A binder for this site on RidA, an enamine deaminase from the Terrabacteria group, has to satisfy aspartates and arginines lying close together while covering the small nonpolar patches between them. A charge that suits one neighbor can repel the next.

Target sequence: MSHLERVDPPELARASGFSHAVVAQPGRTVFLAGQTAMDAEGRIVGGDVVAQFEQALGNLLTALRTAGGEPAHLASLTVYAVDLADYRARARDVGAVWRRLVGSDYPAMAGIGVARLWDDEALVEVQGTAVLPD

The binder is a nanobody, and this ranked series of variants starts from: QVQLVESGGALVQPGGSLRLSCAASGRIDGISAMRWYRQAPGKEREWVAYISSSGNIKLYEDSVKGRFTISRDDARNTVYLQMNSLKPEDTAVYYCAATELLDGEGIEYWGQGTQVTVSS

Predicted complex (target, then binder):
Amino acid sequence: MSHLERVDPPELARASGFSHAVVAQPGRTVFLAGQTAMDAEGRIVGGDVVAQFEQALGNLLTALRTAGGEPAHLASLTVYAVDLADYRARARDVGAVWRRLVGSDYPAMAGIGVARLWDDEALVEVQGTAVLPD
Amino acid sequence: QVQLVESGGALVQPGGSLRLSCAASGRIDGISAMRWYRQAPGKEREWVAYISSSGNIKLYEDSVKGRFTISRDDARNTVYLQMNSLKPEDTAVYYCAATELLDGEGIEYWGQGTQVTVSS
């Protein structure tokens, strides 16, 4: 049995690109800080929301791997976007990035429009929680 | 449907200035953010500048920072690229791009491009 059980209730609209709920077996919980498209020199890189999403997700997955996890251990993820309409309009491209970096395992997710992010050049930020098997 | 039309490309001398326009026709409320790209002969298309739907966020590729300014005029459905201190390296076809969310689908639009040539 998988460490994470992804739940898709038939009473809800069919999930596409996320899980309605994720049930984790007991394990180590990893709280992942929010990540923007910041490179190792502290600069926000990427000229559109898709490029920034890829860098930000890559940073989050780096933190997860350093904590001993794998992408499939992501249980929950929130995406914050300063231009939510732009993010939604690029959903197909964002999905392609997800499949390349994570695969077909989707956490419980929300996408939220915000007025600003901490870094003035950031278009998107991702923040999540993973559960690792013991 | 949305169509994007660039204009303002010309031949200029090094150090000169140009203003490019990207006019969108069709429904404006469907256009979120606008981007400028350029493609020099024999090179890959590269990103140049970005402006958010609100106009509050403007991003620039490193080689054009301080020289190029992106802006938008929502009343006219037009995005501008003001290019100052032009260099021969800025010679390219300049394209604008936008994405619209239509019936849950992202649809990408590109203009046909406008030629900028910087030559002595």

Residues are numbered sequentially along each chain, not by an antibody scheme. All structures and shifts in binding are computed predictions, unconfirmed by experiment. Each trial edits the incumbent, meaning the best design so far, and is compared with it.

## Trial 1: Ala33→Ser

Ala33, in the binder's CDR1, rests against the target's helical Asp86. What does adding a hydroxyl through Ala33→Ser do?

Predicted affinity decreases sharply, and alanine stays. The variant has no reliably modelled pose, so contacts cannot explain why so small an edit costs so much.

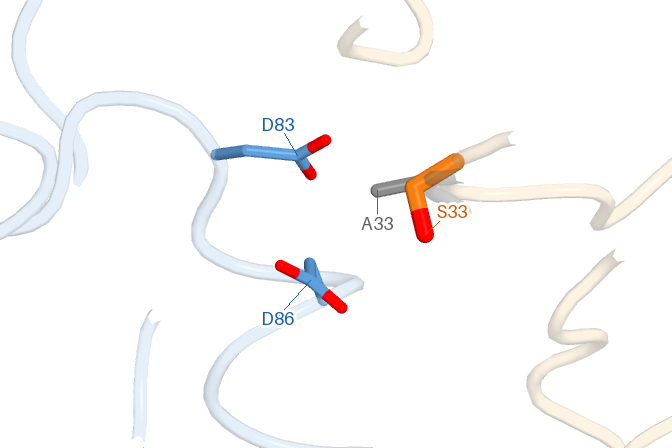
Ala33→Ser beside target Asp83 and Asp86, with the old side chain gray, the new one orange and target residues blue. In every panel, a dashed line is a polar contact in that particular model; the text counts only contacts that most of the models share.

## Trial 2: Leu59→His

Leu59 of CDR2 lies against the target's loop residues Glu121 and Leu123. How does Leu59→His fare?

The variant is expected to be a much weaker binder and is set aside. Its placement is uncertain, but a polar ring is plausibly a poor substitute for leucine in a hydrophobic contact.

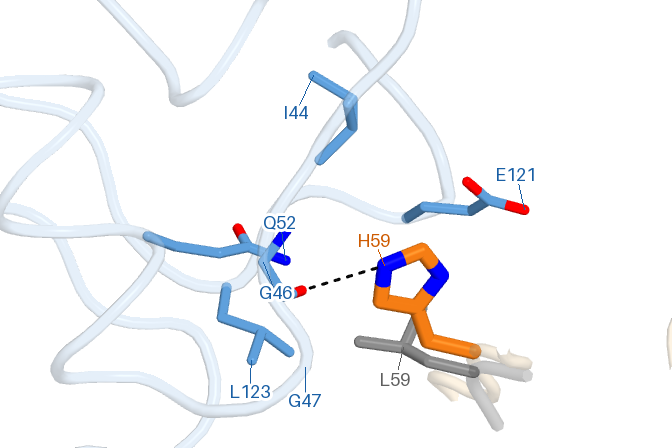
Leu59→His with target residues including Gly47, Glu121 and Leu123.

## Trial 3: Tyr50→Lys

In CDR2, Tyr50 touches target Asp48 and Leu123 and hydrogen-bonds to target Asp86. What follows when Tyr50→Lys puts a positive charge here?

This design is predicted to bind far worse, so tyrosine remains. No dependable pose emerges. Lysine could complement the aspartates, but it probably cannot replace a ring that both covers surface and positions a hydroxyl.

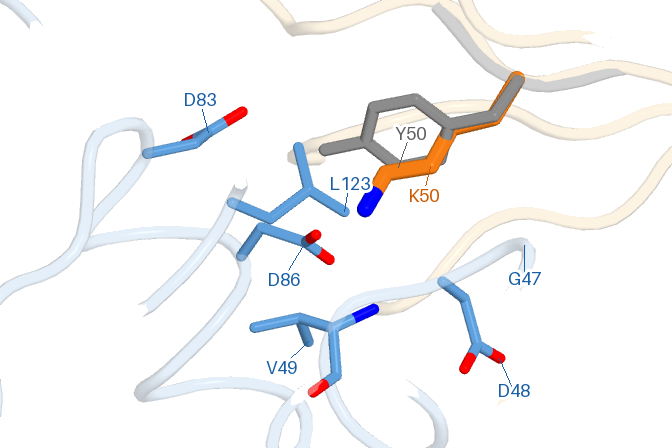
Tyr50→Lys laid onto the incumbent's pose, near target Asp48, Asp86 and Leu123.

## Trial 4: Ser32→Asn

Ser32 of CDR1 contacts target Ala85 and Asp86, hydrogen-bonding to the latter. Does Ser32→Asn change the prediction?

Predicted affinity is about the same, and the incumbent stands. Asn32 keeps only the contact with target Ala85, which suggests that serine's hydrogen bond is dispensable in this design.

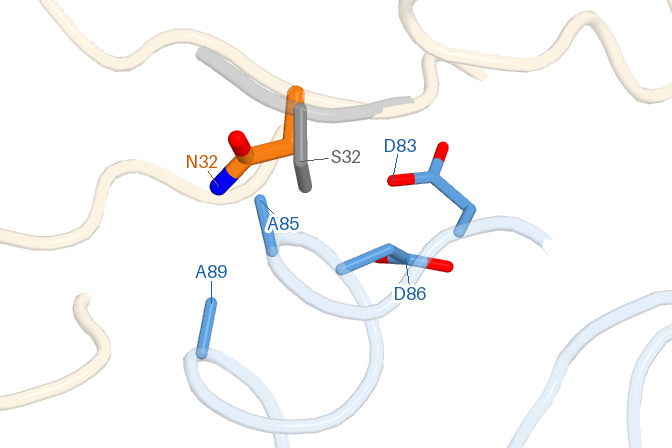
Ser32→Asn with target Asp83, Ala85, Asp86 and Ala89.

## Trial 5: Ser53→Tyr

Ser53 in CDR2 holds target Asp83 through backbone and side-chain hydrogen bonds. What is the effect of Ser53→Tyr?

The result is expected to be a weaker binder, and serine is retained. The complex cannot be modelled with confidence. Tyrosine's hydroxyl likely sits too far from the backbone to reproduce serine's close hold on the carboxylate.

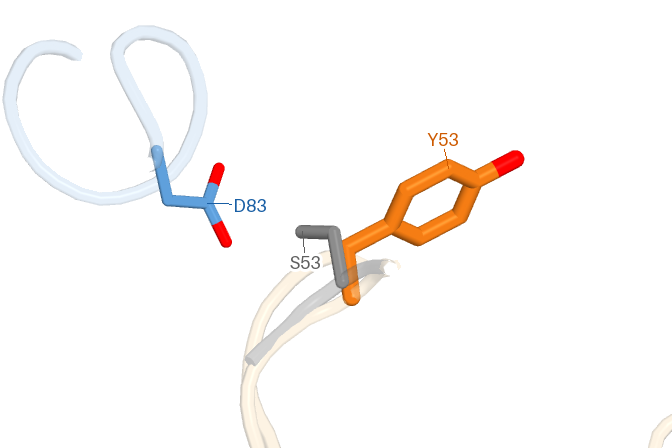
Ser53→Tyr beside target Asp83.

## Trial 6: Gly106→Val

Gly106 of CDR3 only grazes the target's helical Ala89. How does the design respond to Gly106→Val?

It is predicted to bind far worse, and the edit is dropped. Without a trustworthy pose the cause is uncertain, though the loop may need glycine's backbone freedom or lack room for a side chain.

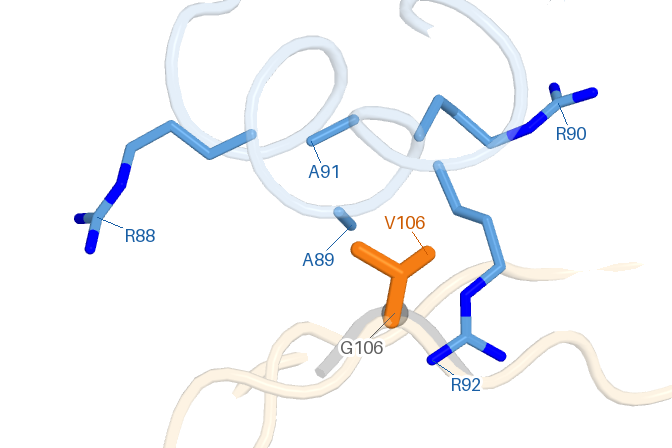
Gly106→Val laid onto the incumbent's pose, alongside target Arg88 through Arg92.

## Trial 7: Ser52→Asn

Ser52, in CDR2, makes only marginal contact with target Asp83. What comes of Ser52→Asn?

Predicted affinity increases, and this variant becomes the incumbent. Asn52 sits against target Asp83, while binder Ser32 loses its hydrogen bond to target Asp86. The slightly longer, neutral amide probably fills space that serine leaves open.

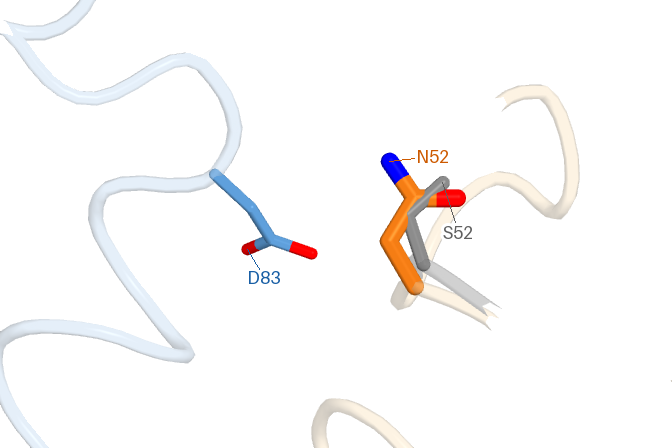
Ser52→Asn beside target Asp83.

## Trial 8: Thr99→Ala

Thr99 of CDR3 presses against the target helix at Ala89 and Arg90. What happens when Thr99→Ala trims it?

The design is predicted to bind better, so Ala99 is carried forward with Asn52. Alanine only brushes those two residues, but binder Arg35 now meets target Asp48, and binder Glu108 forms a salt bridge with target Arg90 while nearing the like-charged target Asp93. A smaller side chain may let the surrounding charges settle into pairs.

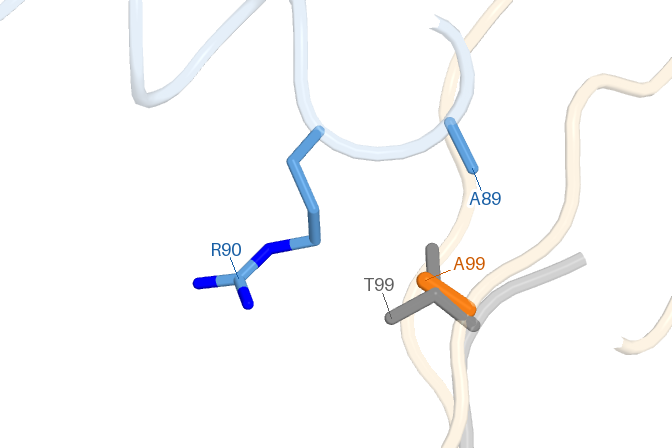
Thr99→Ala with target Ala89 and Arg90.

## Trial 9: Arg35→Lys and Ala99→Ile

Arg35 of CDR1 forms a salt bridge with target Asp48 but lies near the like-charged target Arg90. Binder Ala99 lightly touches target Ala89 and Arg90. How do Arg35→Lys and Ala99→Ile perform together?

Predicted affinity decreases greatly, and neither edit is kept. There is no convincing pose to inspect. Isoleucine may crowd the helix, or lysine may pair less well with the aspartate, but this trial cannot separate the two.

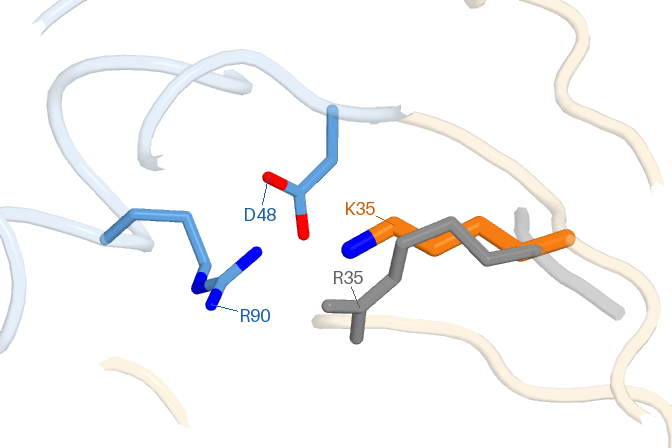
Arg35→Lys with target Asp48 and Arg90.

## Trial 10: Ser32→Ile and Ala99→Thr

Binder Ser32 now rests on target Ala85, while binder Ala99 skims target Ala89 and Arg90. What results from combining Ser32→Ile with Ala99→Thr?

The variant is expected to be a far weaker binder, leaving the incumbent in place. Its binding geometry is unresolved. Restoring threonine undoes a favorable edit and isoleucine may be too bulky near the helix, though neither can be blamed alone.

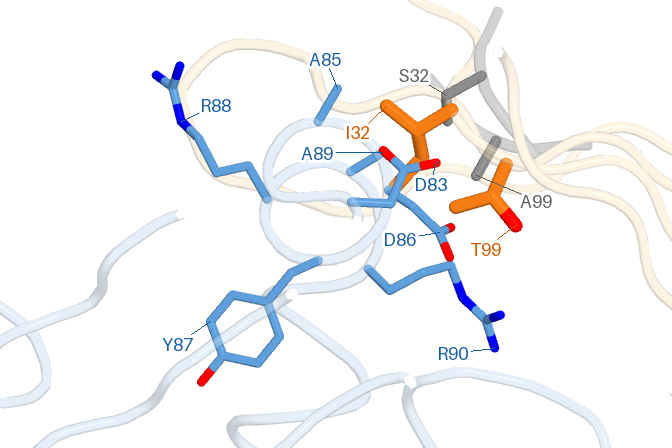
Ser32→Ile and Ala99→Thr laid onto the incumbent's pose, with target Asp83 and Ala85 through Arg90.

## Trial 11: Asn52→Lys

Asn52 of CDR2 lies against target Asp83. What does Asn52→Lys do next to this acid?

The design is predicted to bind much worse, and asparagine stays. No credible pose is found. Since asparagine outranks both serine and lysine, size and shape may matter more here than opposite charge.

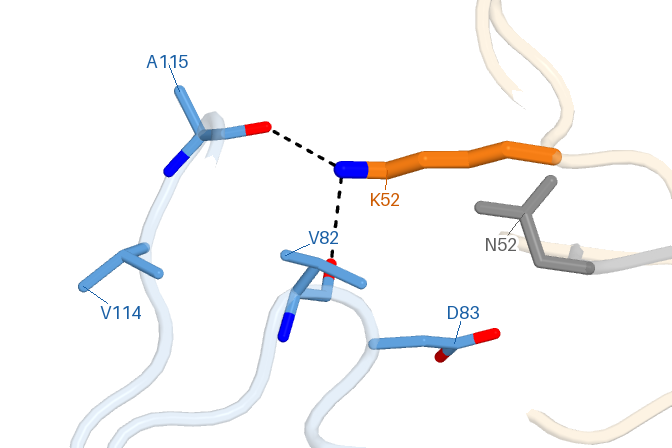
Asn52→Lys with target Val82, Asp83, Val114 and Ala115.

## Trial 12: Ala33→Ser

Binder Ala33 still contacts target Asp86. How does Ala33→Ser fare in a nanobody that now carries Asn52 and Ala99?

Predicted affinity is essentially unchanged, so the edit is not adopted. Ser33 hydrogen-bonds to target Asp86, and binder Asn52 gains a hydrogen bond to target Asp83. These bonds may only repay the cost of stripping water from polar groups. The contrast with trial 1 suggests that this edit's effect depends on the rest of the binder.

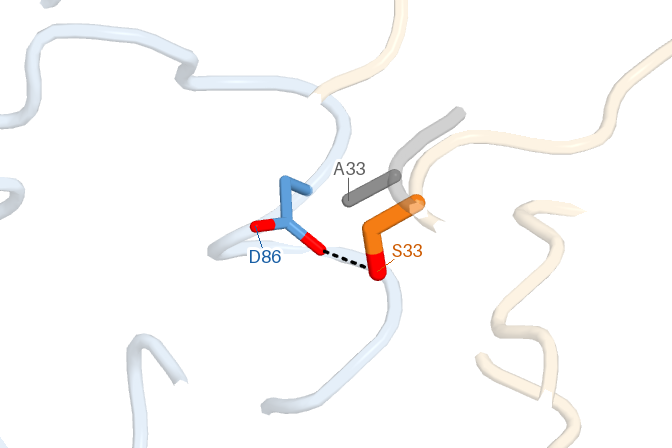
Ala33→Ser beside target Asp86.

## Trial 13: Ser32→Glu

Ser32 of CDR1 touches Ala85 on the target helix. Where does Ser32→Glu leave the design?

It is expected to be a weaker binder, and the incumbent holds. Glu32 keeps that contact but brings its carboxylate close to target Asp83, making repulsion the likely cause.

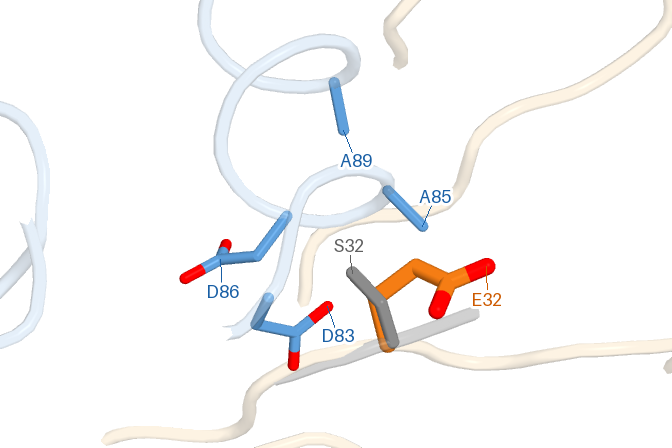
Ser32→Glu with target Asp83, Ala85, Asp86 and Ala89.

## Trial 14: Gly106→Leu

In CDR3, Gly106 scarcely reaches target Ala89. What is the outcome of Gly106→Leu?

Predicted affinity decreases steeply, and glycine is kept. As with valine, no well-defined complex emerges. Two hydrophobic replacements on different incumbents now suggest a need for glycine's small size or flexibility.

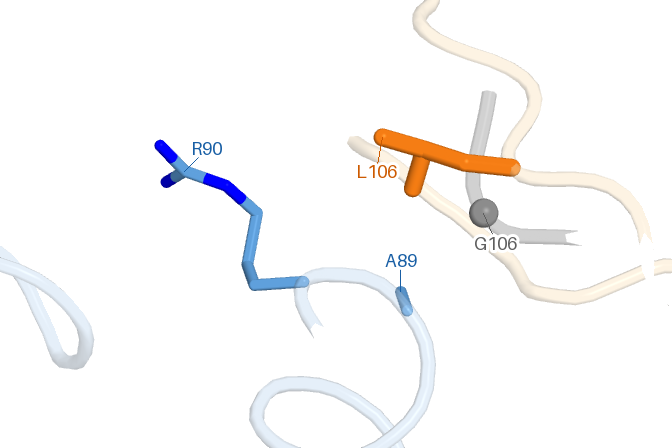
Gly106→Leu with target Ala89 and Arg90.

## Trial 15: Ser32→Thr and Ala33→Ser

In CDR1, Ser32 touches target Ala85, and its neighbor Ala33 touches target Asp86. What do Ser32→Thr and Ala33→Ser do jointly?

The variant is expected to be a stronger binder and becomes the incumbent. Thr32 contacts both target residues and hydrogen-bonds to Asp86, which Ser33 also holds through backbone and side-chain hydrogen bonds. Elsewhere, binder Leu101 gains contact with target Ala85, and binder Glu108 nears the like-charged target Asp48. Because Ser33 alone makes little difference in trial 12, threonine probably tips the balance by adding a methyl while keeping a hydroxyl. Whether it needs Ser33 is untested.

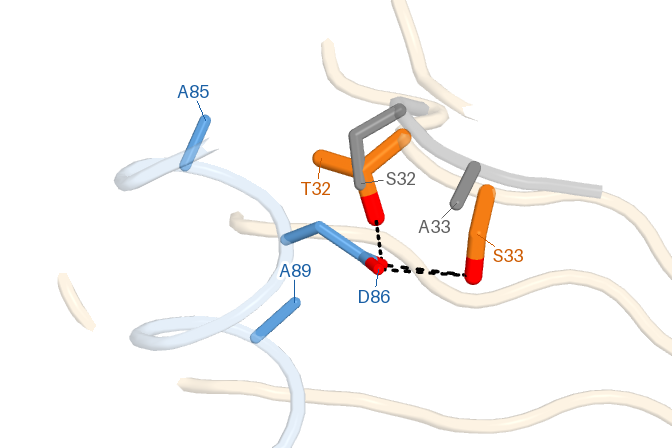
Ser32→Thr and Ala33→Ser with target Ala85, Asp86 and Ala89.

## What this target wants from a binder

The best design overall carries Ser32→Thr, Ala33→Ser, Ser52→Asn and Thr99→Ala. It is predicted to bind far better than the start, and its interface is modelled with confidence.

Final sequence: QVQLVESGGALVQPGGSLRLSCAASGRIDGITSMRWYRQAPGKEREWVAYINSSGNIKLYEDSVKGRFTISRDDARNTVYLQMNSLKPEDTAVYYCAAAELLDGEGIEYWGQGTQVTVSS

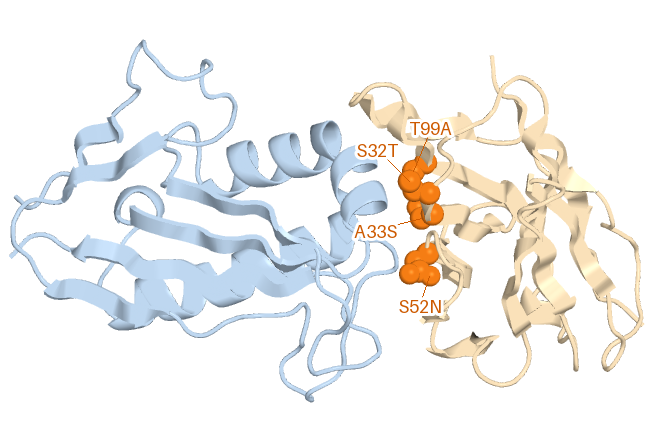
The whole final complex, with the target pale blue, the binder pale orange and side chains that differ from the start as orange spheres.

The predictions favor neutral hydrogen-bond donors around the target's Asp83 and Asp86. Binder Thr32, Ser33 and Tyr50 offer hydroxyls to Asp86, while binder Ser53 holds Asp83, with asparagine preferred at neighboring position 52.

Nonpolar side chains supply the cover: binder Tyr50, Ile57 and Leu59 gather on target Leu123, and binder Leu101 lies along target Ala85, Arg88 and Ala89. The framework's Trp47 hydrogen-bonds to the backbone of target Gly47. Salt bridges join binder Arg35, Lys65, Glu105 and Glu108 to target Asp48, Glu121, Arg92 and Arg90, respectively, though no trial isolates their value.

In CDR3, the predictions favor staying small, with alanine at 99 and glycine at 106. Elsewhere in the binder they argue against lysine at 50 or 52, glutamate at 32, tyrosine at 53 and histidine at 59. Near this target's central aspartates, a neutral side chain that fits appears to be worth more than an added charge.